# Editing a helical minibinder against a Cellvibrio RidA protein

The target is a RidA family protein from Cellvibrio sp.

Target sequence: MKFFASCLICIFLSACTSKNIERHQINSWEADIGYSQIVKHGNLFYFSGVTCGGATDADALPMCYQALDDLLKKMNLTRDKIIQETIYARNIENLKKQIPMRKQWYGEHFPAATWVQVDRLYDESHRFEIELIVSE

Starting minibinder: NKLTEAEKREALKDLAADFEGMNRYFARQLQETIENGGSLKKIRRVLRWWKLGIEIYFDEFEKILAS

All structures and outcomes here are computed predictions, untested by experiment.

## Trial 1

Against the reference (the best design so far, initially the starting binder), R24P+L52I+E60D likely loses heavily on binding. Originally, binder Arg24 pairs with target Asp59, while Leu52 and Glu60 rest on target Pro100 and Lys97. The variant has no reliable placement, possibly because proline disturbs the first helix. Losing edits are not carried forward.

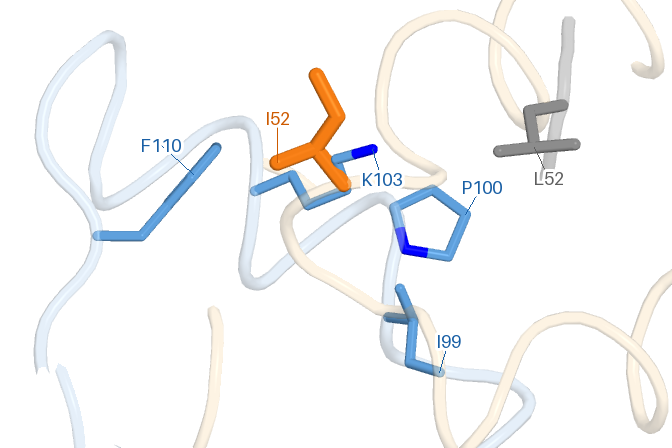
L52I overlaid on the earlier pose near target Pro100 and Lys103, with the old side chain gray, the new one orange and target residues blue. In every panel, a dashed line is a polar contact in that particular model; only those that persist from model to model count as bonds in the text.

## Trial 2

Binding is modelled for A17V+V46E+L52Q, which hurts it badly. Binder Val17 settles on target Thr56, and Glu46 and Gln52 add hydrogen bonds to target Gln104 and Lys103. Binder Trp49, however, leaves target Pro100. The new bonds may not repay the lost nonpolar packing.

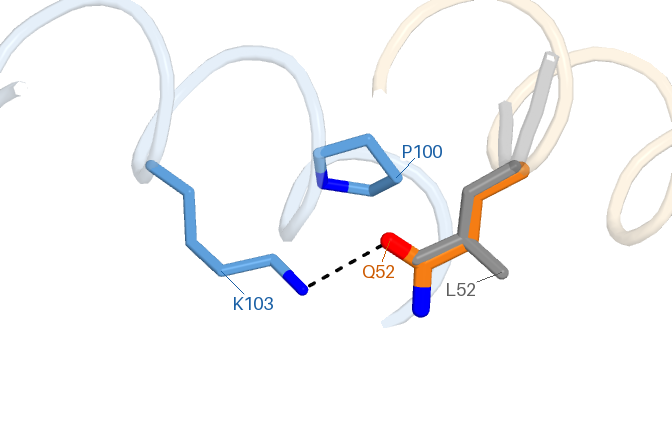
L52Q beside target Pro100 and Lys103.

## Trial 3

If we introduce Y25N+Q29T+E60L, we see much looser predicted binding, with no dependable pose. Binder Gln29 only grazed the target, but Tyr25 covered target Pro62, Met101 and Gln104. Asparagine is probably too small and polar to replace that ring.

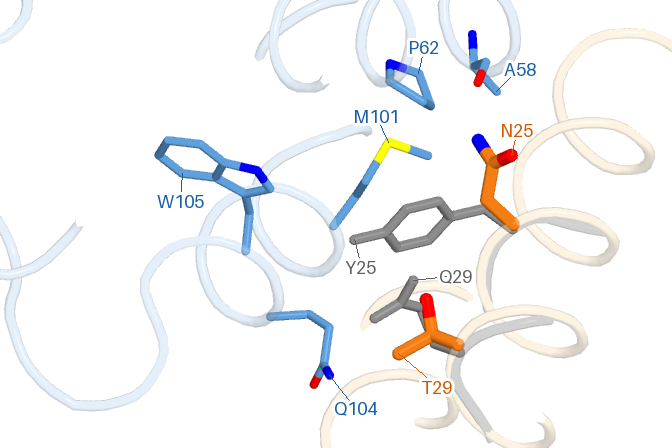
Y25N and Q29T overlaid on the earlier pose near target Pro62, Met101 and Gln104.

## Trial 4

Against the reference, D18N+K41R+E60I likely loses on binding. Binder Asn18 keeps the hydrogen bonds to the backbone of target Asp57 and Ala58 but drops the one to Thr56. Binder Arg41 still pairs with target Glu108, and Ile60 still meets target Lys97, although Ile56 no longer does. Either loss could matter.

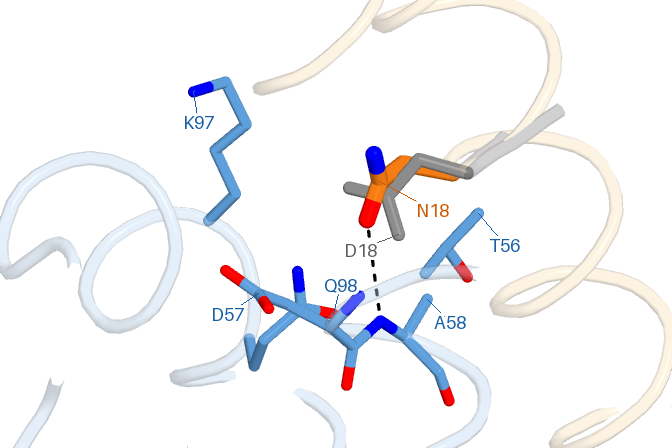
D18N beside target Thr56, Asp57 and Ala58.

## Trial 5

Binding is computed for A17S+V46S+E60W, which weakens it. Binder Ser17 remains marginal, and Trp60 spans target Lys97 and Glu93. Binder Ser46 trades valine's packing on target Gln104 for a hydrogen bond, perhaps a poor exchange since polar groups must shed water to bond.

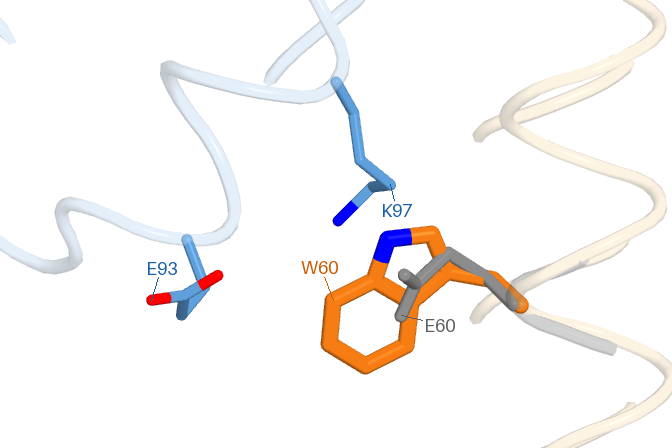
E60W beside target Glu93 and Lys97.

## Trial 6

With F26V+R45S+V46N, predicted binding is far looser and no convincing complex forms. The edits remove binder Phe26's ring from target Pro100, Met101 and Gln104, Arg45's charge from target Glu108, and Val46's nonpolar surface from target Gln104. Their separate costs are unknown.

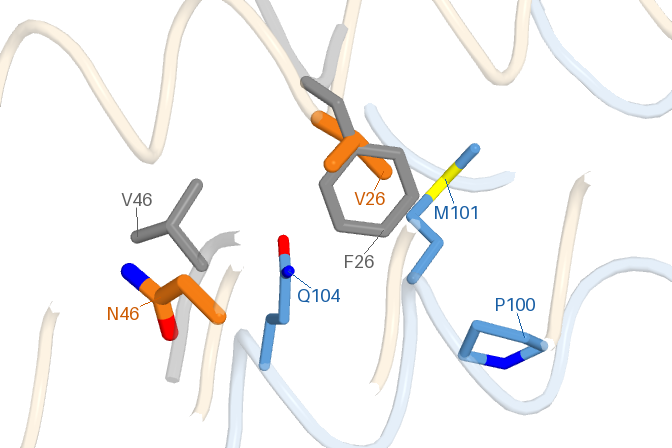
F26V and V46N near target Pro100, Met101 and Gln104.

## Trial 7

Against the reference, L15V+G21Y+G53A likely wins on binding and becomes the new reference. Where glycine offered almost nothing, binder Tyr21 lies across target Ala55, Thr56, Ala58 and Asp59. Binder Ala53 sets a methyl group on target Pro100, and Asp18 gains a hydrogen bond to target Gln98.

Binder Val15 no longer reaches target Lys97, and Arg24 loses its salt bridge. Filling two gaps plausibly outweighs this, and replacing glycines may also steady the helices.

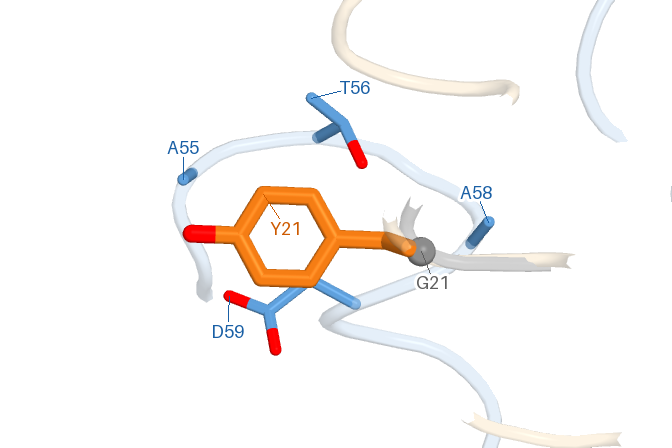
G21Y beside target Ala55, Thr56, Ala58 and Asp59.

## Trial 8

Binding is modelled for D18L+R24S+W49F, which hurts it severely. Binder Leu18 packs on target Ala58, Asn94 and Lys97, but its side chain cannot make aspartate's hydrogen bonds. Binder Tyr21 slips off target Ala55 and Thr56, and Phe49 misses target Pro100. Position 24 makes no lasting contact either way. Asp18 appears to hold this end in register.

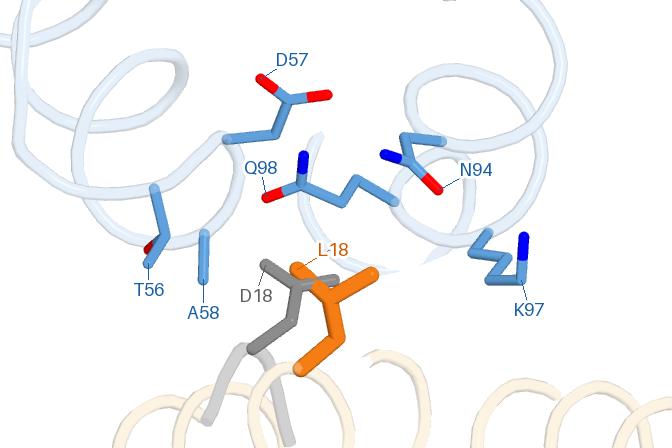
D18L near target Thr56, Ala58, Asn94 and Lys97.

## Trial 9

Introducing Y21E+F26I+L52Y gives much looser predicted binding and no trustworthy pose. Two broad aromatic contacts are removed, and binder Glu21 would bring negative charge near target Asp59. Tyrosine may also fit poorly where binder Leu52 met target Pro100.

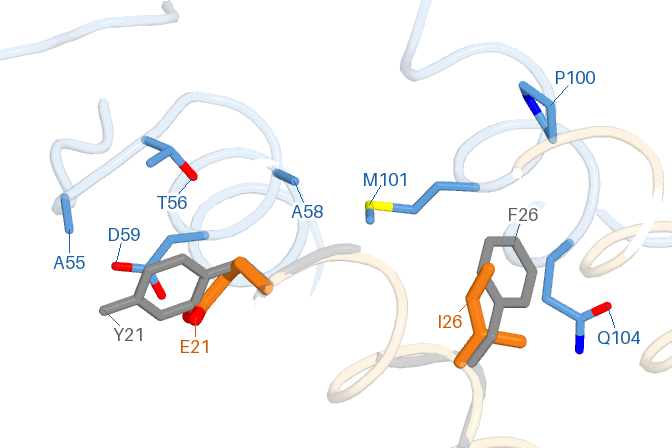
Y21E and F26I overlaid on the earlier pose near target Asp59, Pro100 and Met101.

## Trial 10

Against the reference, Y21G+W49F+F58L likely loses by a wide margin. Binder Phe49 keeps tryptophan's partners, and position 58 has no steady target contact. Binder Gly21 gives up the ring's packing, the most visible loss. Binder Arg24 regains target Asp59, but Arg45 loses its salt bridge to target Glu108 and Phe26 leaves target Gln104.

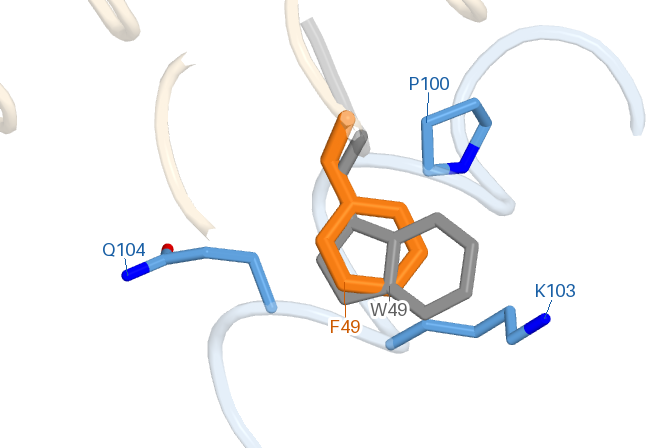
W49F beside target Pro100, Lys103 and Gln104.

## Trial 11

Binding is computed for Y25F+R45K+A53L, which harms it greatly, leaving the pose uncertain. The first two edits preserve a ring and a charge. Leucine, though, is much bulkier than binder Ala53, which already touches target Pro100, so crowding is a plausible cause.

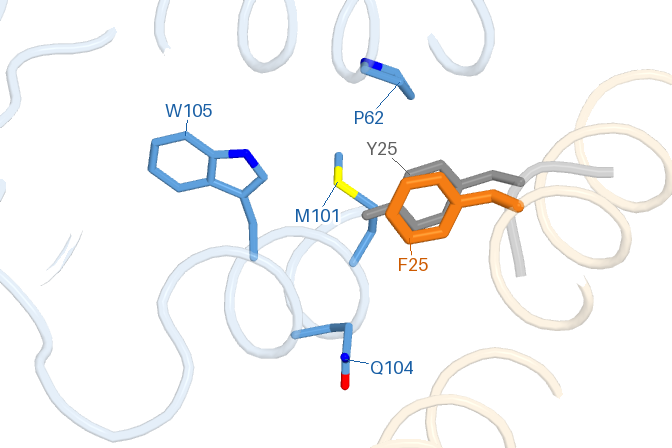
Y25F near target Pro62, Met101 and Gln104.

## Trial 12

If we introduce Y21H+L52F+A53S, we see looser predicted binding. Binder His21 hydrogen-bonds to target Thr56 but no longer covers Ala55. Binder Phe52 and Ser53 both stay on target Pro100. The smaller ring, or a hydroxyl against nonpolar proline, may be responsible.

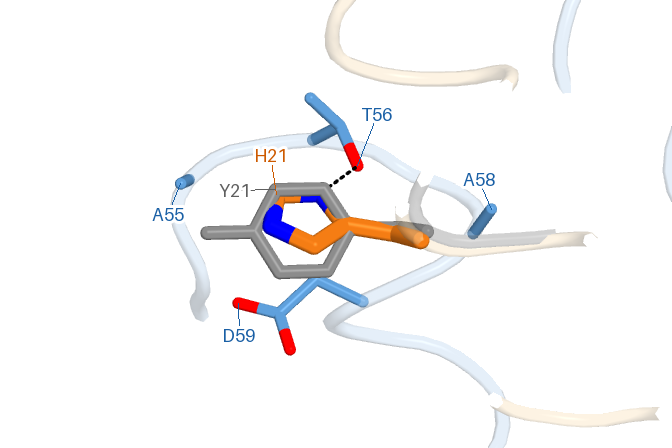
Y21H beside target Ala55, Thr56, Ala58 and Asp59.

## Trial 13

Against the reference, A17E+Y25W+W49N likely wins on binding, and all three edits are carried forward. Binder Glu17 packs on target Thr56, which alanine only brushed. Binder Trp25 reaches target Gln104 as well as Pro62 and Met101.

Binder Asn49 gives up target Lys103 but stays on Pro100 and adds a hydrogen bond to Gln104, as does the backbone of binder Val46. Target Gln104 seems better enclosed, though no edit can be credited alone.

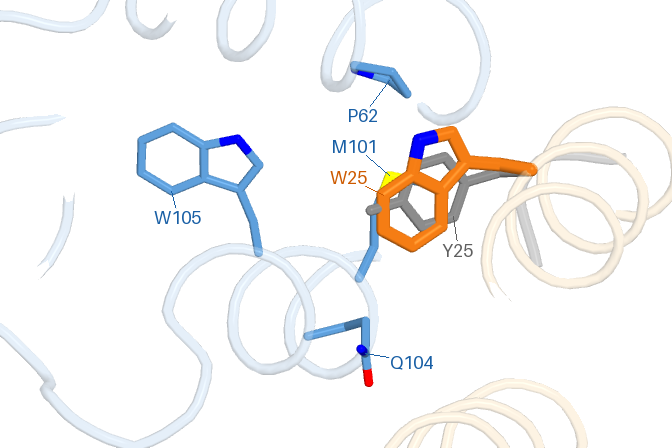
Y25W beside target Pro62, Met101 and Gln104.

## Trial 14

Binding is modelled for D18E+Y21S+W25Y, which hurts it. Binder Glu18 keeps the reference's salt bridge to target Lys97 and bonds to Gln98. It loses aspartate's hydrogen bonds to target Thr56, Asp57 and Ala58, and its charge lies near Asp57. Binder Ser21 bonds to target Asp59 but covers little, and Tyr25 falls short of target Gln104. Side-chain length probably matters at position 18.

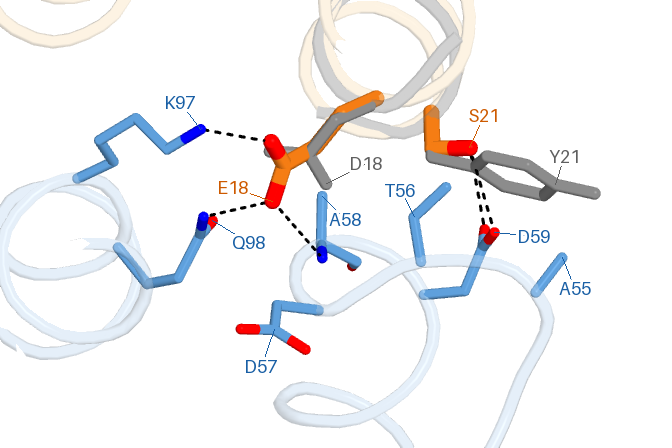
D18E and Y21S near target Thr56, Asp57, Asp59 and Lys97.

## Trial 15

With Y21A+F26D+V46F, predicted binding is far looser, with no credible placement. Binder Ala21 lacks tyrosine's reach, Asp26 would bring charge to target Pro100 and Met101, and Phe46 may crowd target Gln104. Any of these could be damaging.

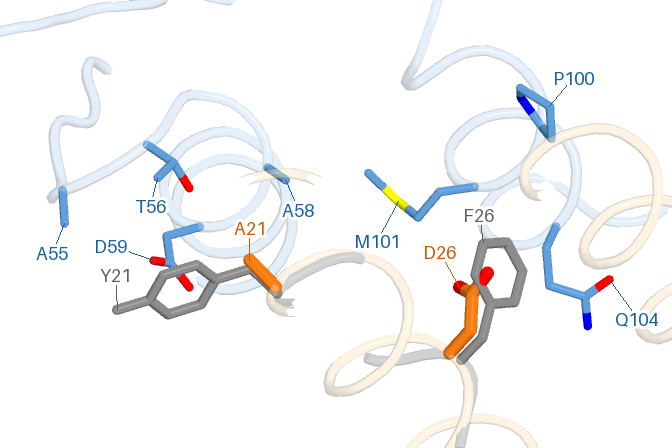
Y21A and F26D near target Ala58, Pro100 and Met101.

## Trial 16

Against the reference, W25Y+N36K+N49Y likely loses on binding. Binder position 36 makes no steady target contact. Binder Tyr49 gains packing on target Lys103, but Gln104 loses its hydrogen bonds from binder positions 46 and 49 and its contact with position 25. Extra bulk apparently does not compensate.

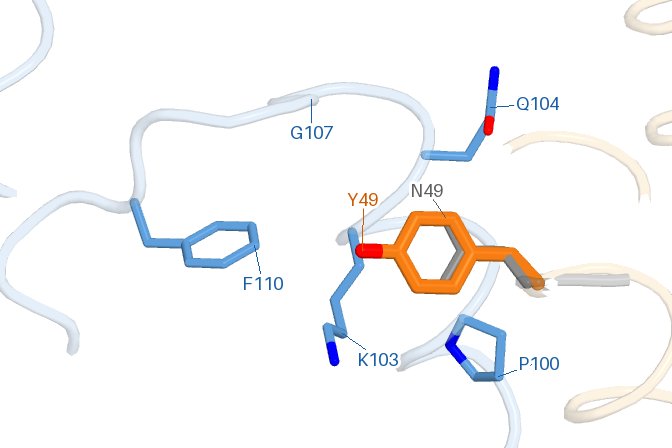
N49Y beside target Pro100, Lys103 and Gln104.

## Trial 17

Binding is computed for W25Y+Q31E+L52E, which neither helps nor hurts, so the reference stands. Binder Tyr25 again misses target Gln104, and Val46's backbone bond disappears. Binder Glu31 has no steady partner, while Glu52 stays on target Pro100 and forms a salt bridge with Lys103. That pairing may offset the losses, or tyrosine may simply cost little.

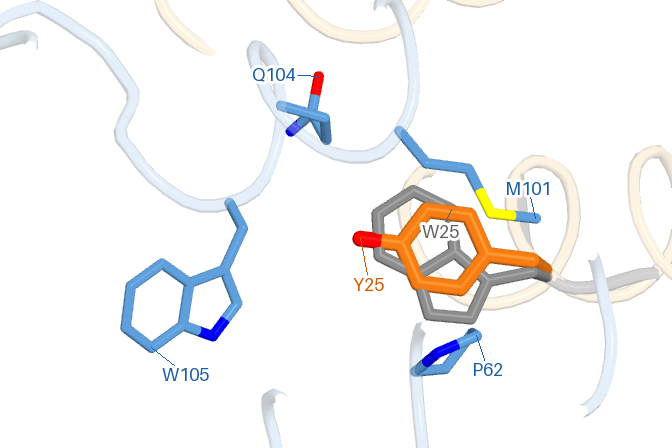
W25Y beside target Pro62, Met101 and Gln104.

## What the predictions favor

The best design comes from trial 13 and carries L15V+A17E+G21Y+Y25W+W49N+G53A. It has a confidently modelled interface and is predicted to bind far better than the start.

Final sequence: NKLTEAEKREALKDVAEDFEYMNRWFARQLQETIENGGSLKKIRRVLRNWKLAIEIYFDEFEKILAS

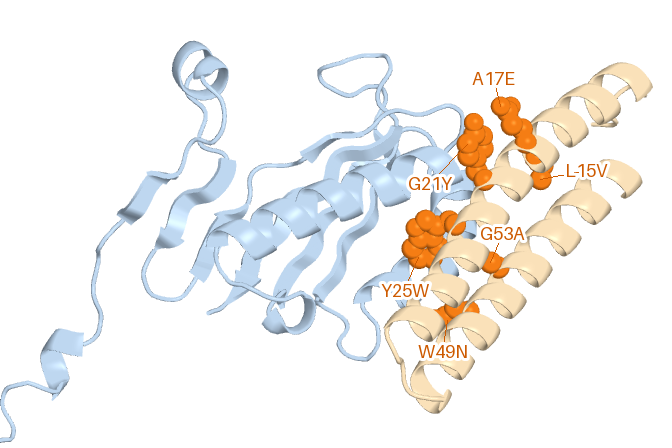
The final complex, with the target pale blue, the binder pale orange and side chains changed from the start as orange spheres.

Every trial combines edits, so these preferences are inferences. On the binder's first helix, the predictions favor short, acidic Asp18 for hydrogen bonding to target Thr56 through Ala58, with Tyr21 covering that stretch. They favor a large aromatic at position 25 and phenylalanine at 26, over target Pro62, Pro100, Met101 and Gln104.

On the second helix, they favor compact Val46 and hydrogen-bonding Asn49 at target Gln104, and small Ala53 at target Pro100. Position 52 appears to accept leucine or a glutamate that pairs with target Lys103. Binder Lys41 and Arg45 complement target Glu108, while Ile56 and Tyr57 pack on target Lys97.

The changes to avoid are removing the rings at binder positions 21, 25 and 26, replacing Asp18, adding bulk at 53, and trading close packing for an isolated hydrogen bond.